Mutating a nanobody against the flagellar protein FliT

The target is FliT from unclassified Candidatus Arthromitus: MEELVYNQLKIFKDLTMRIIDAVNFEDTELVLDLMDERQIILNELDGCDKDVLIKCANDLDIIKMDLLLESLMKNKISDIYNEIKNISRERKTVQAYNNNNSSNYSAFVYEV

The starting nanobody, numbered sequentially along its chain: QVQLVESGGGLVQAGGSLRLSCAASGSISNAKKVGWYRQAPGKQRELVAAIYKHAPNNYADSVKGRFTLSRDNAKNTVYLQMNSLKPEDTAVYYCNVYNKNQYWGQGTQVTVSS

Predicted structure:
Amino acid sequence: MEELVYNQLKIFKDLTMRIIDAVNFEDTELVLDLMDERQIILNELDGCDKDVLIKCANDLDIIKMDLLLESLMKNKISDIYNEIKNISRERKTVQAYNNNNSSNYSAFVYEV
Amino acid sequence: QVQLVESGGGLVQAGGSLRLSCAASGSISNAKKVGWYRQAPGKQRELVAAIYKHAPNNYADSVKGRFTLSRDNAKNTVYLQMNSLKPEDTAVYYCNVYNKNQYWGQGTQVTVSS
């Protein structure tokens, strides 16, 4: 019973380590697959004793691993957001240029 | 949709062996989990063995060293080799596959007599 919870959380930890690697390699499809697999493990722990779950999670240092993944994901999201902002500026510039080549100005252009 | 059909259950004496098969109606090569659960009368369903796509195989402590889970992706089939069977292994065994959705077989009875 407690051994099953420990083994499942060990799998959860191993999957988290693989997600971290996949994020660093920018393998988006693998990240999504591994996150689904991690969710499967969490669903298998539904209804387990919360005190047992907390003990096993502490023993395996799972919170620390989750914080590392969260930080990596936040950094990647920030990088993507900045790239979208740069694309929006490039589109805004192209839109303004194209509108200067026509007699009508109706472009909806804004900076994010 | 994936349909799962178990076979290979039956009556066996303690110390004997059985091999369970689970035939899937569709591909299981990309499944995130394939495995077996069991449920004895009056007990909750428990995980017996699982193969995960990106994690090590997992076995219940009560079956480690006696049961071996395998799969044949070309045949879309999952196997559970059960050796050194004990009366405590008596249960209905269910095949389980998880890809985008979770699928269950109908179950096959395994009865281990003293």

All structures and binding outcomes here are computed predictions, not measurements.

Step 1. Is binding impaired by K32H and H54W?

Prediction: Not at all; it is greatly enhanced. The binder's Lys32 forms a salt bridge with target Asp36, which His32 trades for hydrogen bonds to target Asp33 and Glu37. Trp54, like the histidine it replaces, rests against FliT's Leu30, Leu34 and Glu37, but its side-chain hydrogen bond goes to Asp33 instead of Glu37. The backbone at binder positions 53 and 55 also gains bonds to that glutamate. The larger ring may cover the leucines better, though neither mutation is tested alone. Both carry forward as the baseline.

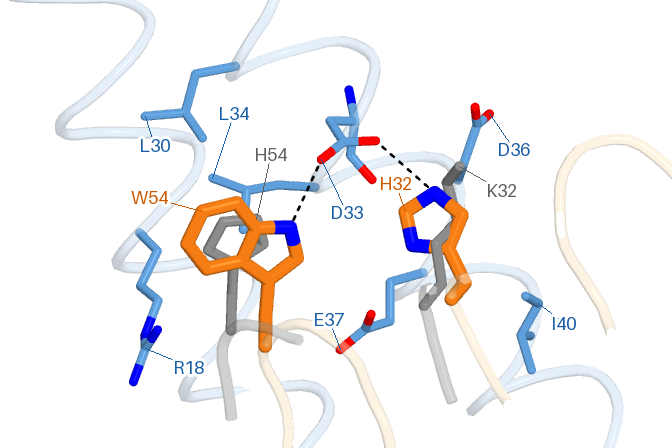
K32H and H54W near target Leu30, Asp33, Leu34 and Glu37, with old side chains gray, new ones orange and target residues blue. The close-ups each come from a single predicted structure, whose polar contacts are dashed; the text goes by what most predictions agree on, which may be fewer bonds.

Step 2. Can the K53R, A55Y, N58M variant out-bind the baseline?

Prediction: No, it falls far short, with no reliable placement on FliT. In the baseline, binder Lys53 pairs with target Asp33, Ala55 bonds through its backbone to target Glu37, and Asn58 grazes target Gln8. These contacts do not reveal which change is responsible.

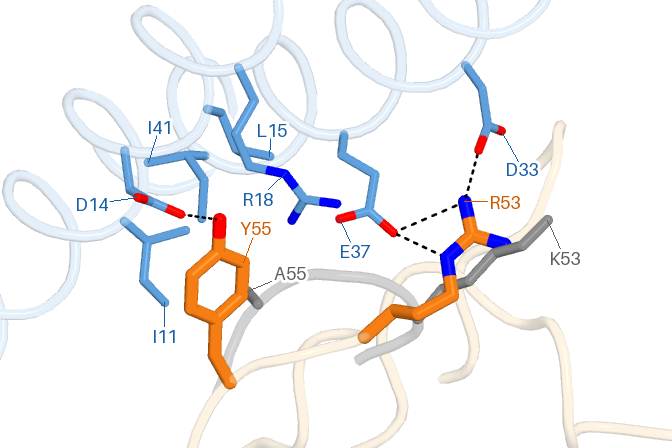
A55Y and K53R near target Ile11, Asp14, Asp33 and Glu37.

Step 3. Would you expect H32Y and W54H to loosen the binder's hold?

Prediction: Yes, it loosens sharply, and no dependable complex emerges. Tyrosine may be too long to reproduce His32's bonds to target Asp33 and Glu37, while histidine at 54 offers FliT's leucines less surface than tryptophan.

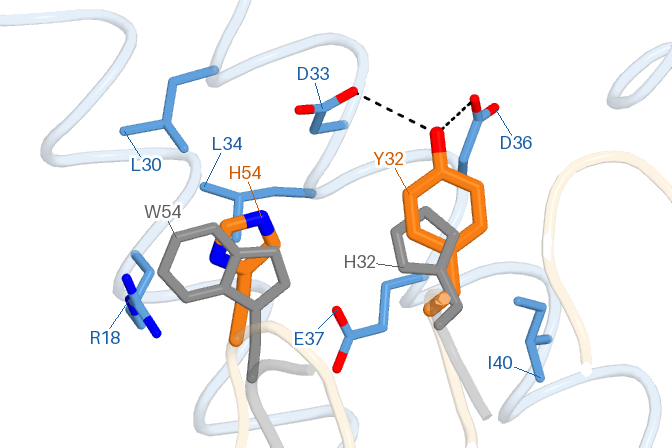
W54H and H32Y near target Leu30, Asp33, Leu34 and Glu37.

Step 4. Is binding impaired by K33R, A55L and N58T?

Prediction: Yes, severely, leaving the binder's position uncertain. Arginine retains the charge that binder Lys33 presents to target Glu44, so keeping that charge is apparently not enough. Leucine might crowd the loop where Ala55 bonds to target Glu37; the replaced Asn58 has little contact to lose.

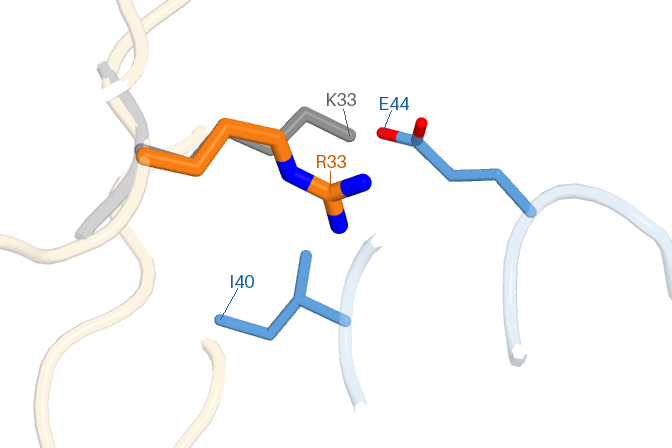
K33R overlaid on the baseline pose, near target Ile40 and Glu44.

Step 5. Can the K33T, Y52F, Y98E variant out-bind the baseline?

Prediction: No, it does far worse and cannot be placed with confidence. The binder gives up both the Lys33 charge and the Tyr52 hydroxyl that engage target Glu44. Glutamate also replaces the ring lying against target Ile40, probably a poor match for a hydrophobic spot among acids.

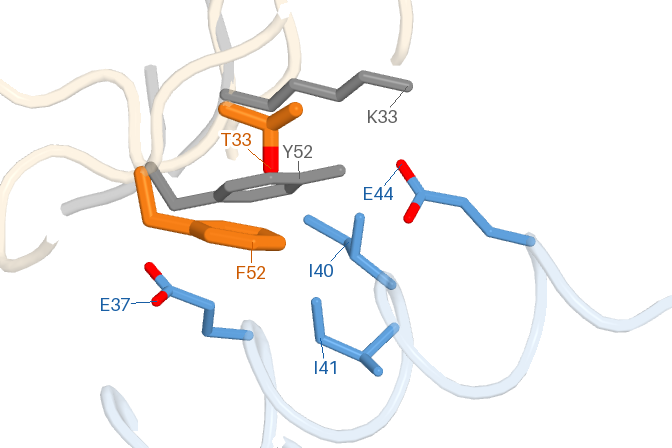
Y52F and K33T overlaid on the baseline pose, near target Ile41 and Glu44.

Step 6. Would you expect H32Y, Y52R and N101D to loosen the hold?

Prediction: Yes, greatly, and the binding geometry is unresolved. The binder loses the hydrogen-bonding His32 and the Tyr52 ring that lies against target Ile41, which flexible, charged arginine may replace poorly. Binder Asn101 has no consistent contact to begin with.

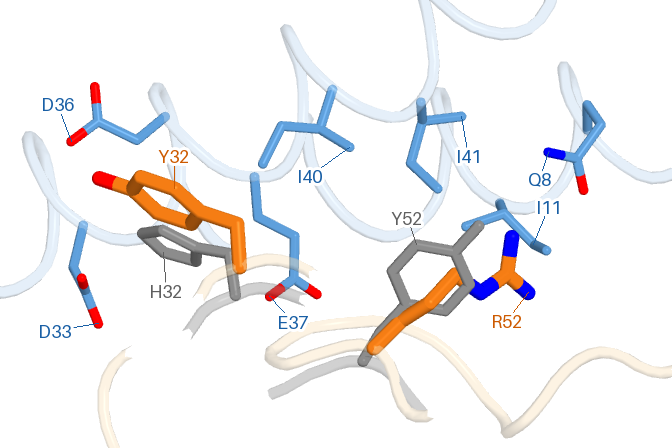
H32Y and Y52R overlaid on the baseline pose, near target Asp33, Glu37 and Ile41.

Step 7. Is binding impaired by P56Q, N58Y and Y98L?

Prediction: Yes, heavily, with no trustworthy bound structure. In the baseline, the binder's Pro56 meets target Ile11, its Tyr98 meets target Ile40, and its Asn58 skims target Gln8. Reshaping all three may upset the fit, but the cause is not isolated.

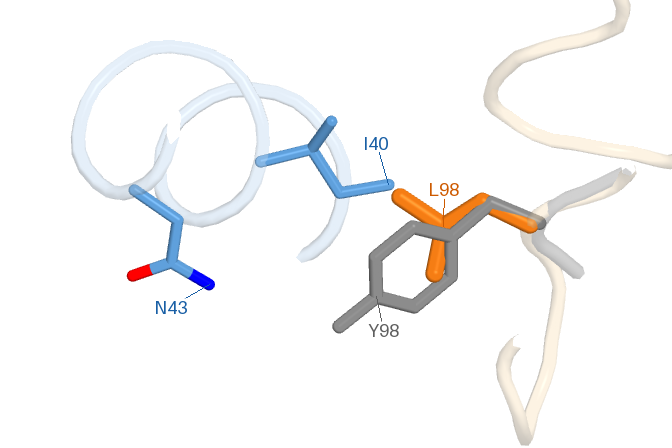
Y98L overlaid on the baseline pose, near target Ile40 and Asn43.

Step 8. Can the K53H, W54N variant out-bind the baseline?

Prediction: No, it trails far behind and finds no convincing orientation. Mostly neutral histidine is unlikely to maintain Lys53's salt bridge to target Asp33, and small, polar asparagine probably cannot cover target Leu30 and Leu34 as tryptophan does.

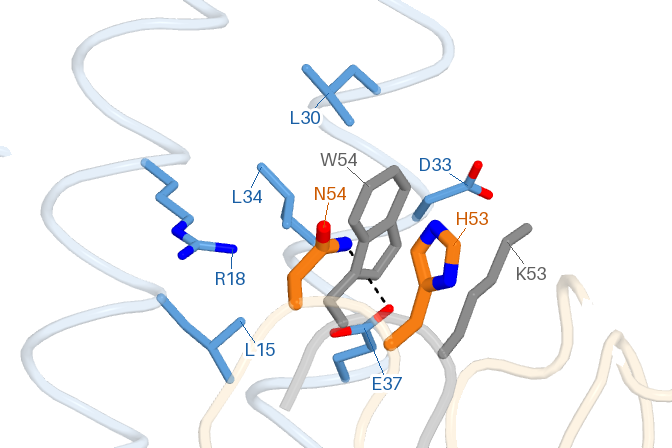
W54N and K53H near target Leu30, Asp33 and Leu34.

Step 9. Would you expect H32Y, W54H and Q102E to loosen the hold?

Prediction: Yes, by a wide margin, again without a reliable complex. This repeats step 3 with an added change at binder Gln102, which has no regular partner on FliT. The addition does not make up for replacing the binder's His32 and Trp54.

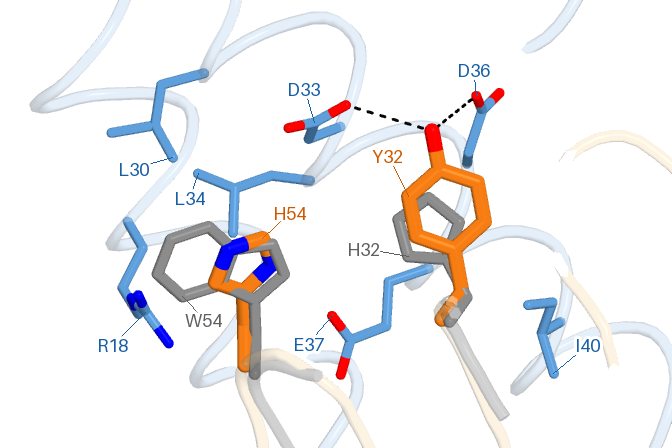
W54H and H32Y beside target Leu30, Asp33, Leu34 and Glu37.

Step 10. Is binding impaired by Y52F, K53G and A55L?

Prediction: Yes, badly, and the new contacts cannot be assigned. Phenylalanine lacks the hydroxyl that bonds to target Glu44, and glycine lacks the charge that pairs with target Asp33. Either loss could matter, as could extra bulk at binder position 55.

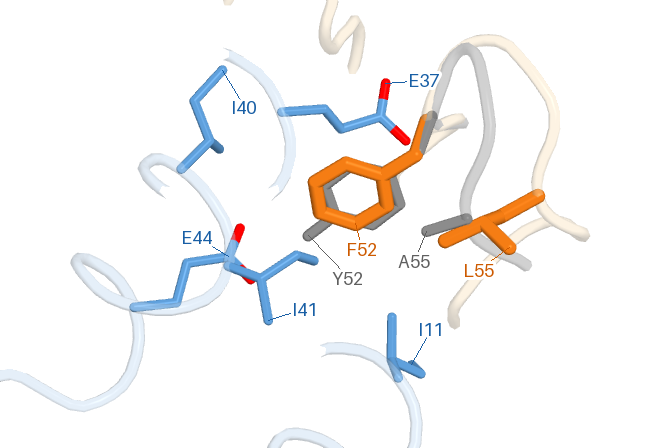
Y52F and A55L overlaid on the baseline pose, near target Ile11, Glu37 and Glu44.

Step 11. Can the K33E, Y52I, K53R variant out-bind the baseline?

Prediction: No, it is far weaker, with no settled placement. Reversing binder Lys33's charge likely turns attraction to target Glu44 into repulsion, and isoleucine cannot supply Tyr52's hydrogen bond to the same acid. K53R preserves its positive charge.

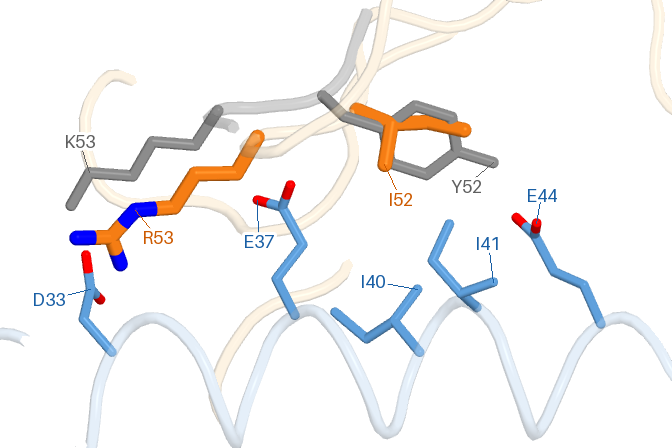
K53R and Y52I overlaid on the baseline pose, near target Asp33, Ile41 and Glu44.

Step 12. Would you expect K53R, P56T and Y98F to loosen the hold?

Prediction: Yes, it loosens. Binder Arg53 keeps the salt bridge to target Asp33 but not lysine's packing there, and Thr56 only brushes target Ile11, where proline sits snugly. Phe98 still meets target Ile40. Thinner packing may explain the decline.

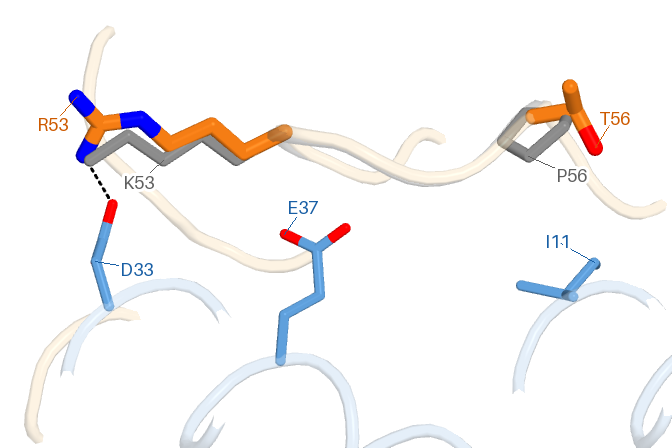
K53R and P56T near target Ile11, Asp33 and Glu37.

Step 13. Is binding impaired by K53R, N58M and Y98V?

Prediction: No, it is enhanced. Binder Arg53 retains the salt bridge, Met58 lightly touches target Leu4 and Gln8, and Val98 takes over tyrosine's contact with target Ile40. Elsewhere, the binder's Tyr52 gains a hydrogen bond to target Gln8, its Lys33 reaches target Ile40 and its Leu47 meets target Glu44, while His32 loses its bond to the backbone of target Asp33. The gain may reflect a small resettling of the whole interface. All three mutations join the baseline.

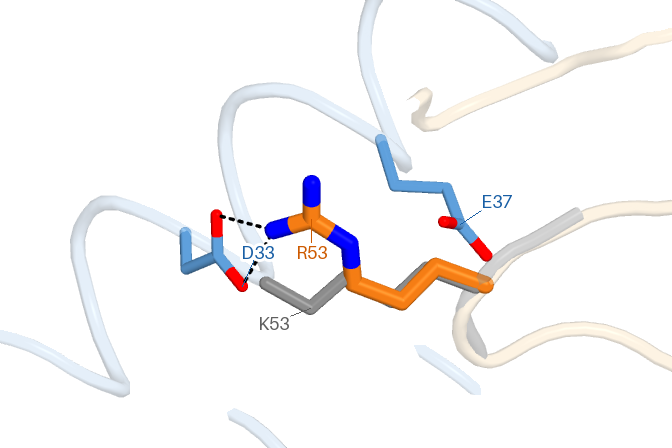
K53R near target Asp33 and Glu37.

Step 14. Can the Y52A, V98A variant out-bind this baseline?

Prediction: No, it falls far short and lacks a credible bound arrangement. Alanine cannot make Tyr52's bonds to target Gln8 and Glu44, and the two shortened side chains probably leave target Ile41 and Ile40 less covered.

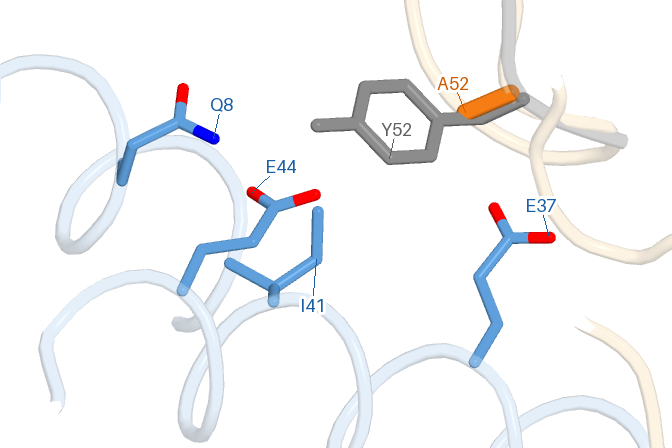
Y52A overlaid on the baseline pose, near target Gln8, Ile41 and Glu44.

Step 15. Would you expect N99L and K100R to loosen the hold?

Prediction: Yes, it weakens. Binder position 99 has no lasting contact before or after, and Arg100 loses only lysine's faint touch on target Asp36. The contacts do little to explain this result.

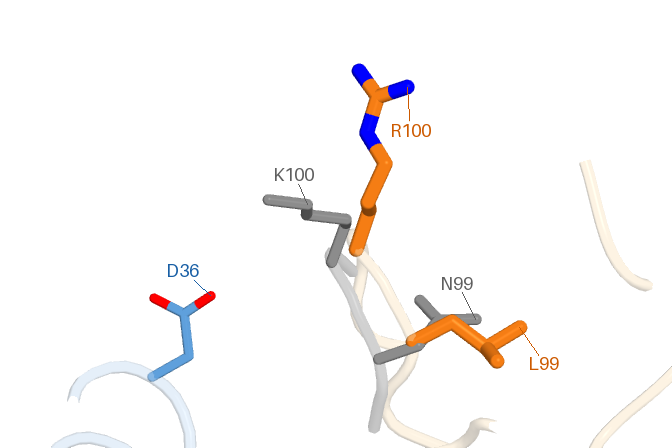
K100R and N99L with target Asp36.

Step 16. Is binding impaired by A55Y, P56G and Q102E?

Prediction: Not at all; it improves. Binder Tyr55 keeps the backbone bond to target Glu37 and adds packing against target Ile11 and Asp14. Gly56 gives up proline's contact with that isoleucine, but the binder's Tyr52 and Met58 now reach it. Binder Lys33 shifts its packing from target Ile40 to Glu44, which binder Leu47 leaves, and position 102 still has no steady partner. Glycine may help the loop accommodate tyrosine, since every variant with a bulky residue 55 beside Pro56 fares poorly, although each has other mutations too. All three changes are kept.

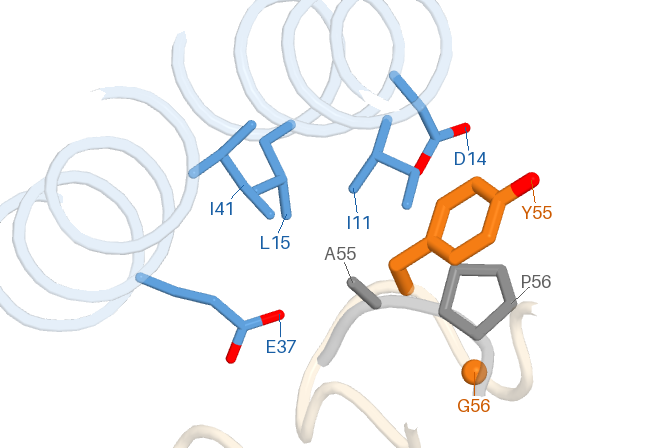
A55Y and P56G near target Ile11, Asp14 and Glu37.

The best design carries K32H, K53R, H54W, A55Y, P56G, N58M, Y98V and Q102E, and is predicted to bind far better than the start, with a confidently modelled interface: QVQLVESGGGLVQAGGSLRLSCAASGSISNAHKVGWYRQAPGKQRELVAAIYRWYGNMYADSVKGRFTLSRDNAKNTVYLQMNSLKPEDTAVYYCNVVNKNEYWGQGTQVTVSS

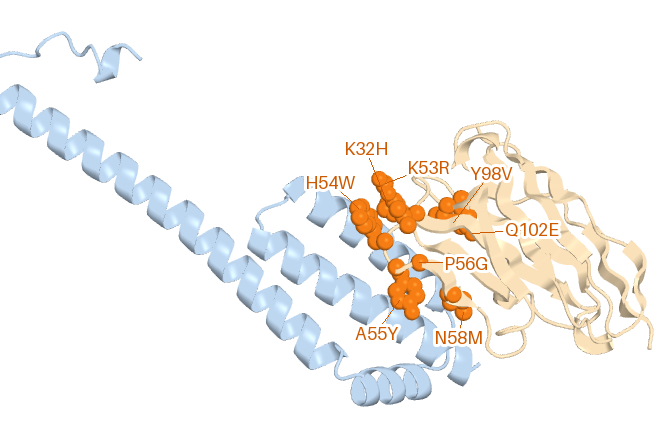
The final complex, with FliT pale blue, the binder pale orange and mutated side chains as orange spheres.

On this acidic, helical surface, the predictions favor a binder that bonds to the carboxylates while covering the hydrophobic residues between them. In the binder's CDR1, that means His32 for target Asp33 and Glu37, and positive Lys33 for target Glu44. CDR2 carries most of the interface: tyrosine at 52 spans target Gln8, Ile41 and Glu44, lysine or arginine at 53 pairs with target Asp33, tryptophan at 54 covers target Leu30 and Leu34, and the loop backbone bonds to target Glu37. Binder Tyr55, accompanied by Gly56, joins Met58 around target Ile11, while hydrophobic valine at 98 suffices for target Ile40.

The predictions disfavor variants that replace binder Tyr52, shrink Trp54, put tyrosine at 32, remove the positive charge at 33 or 53, or place an acid at 98. Because every step combines mutations, these preferences are inferences about combinations, and a substitution found in a losing variant can still belong in a winning one.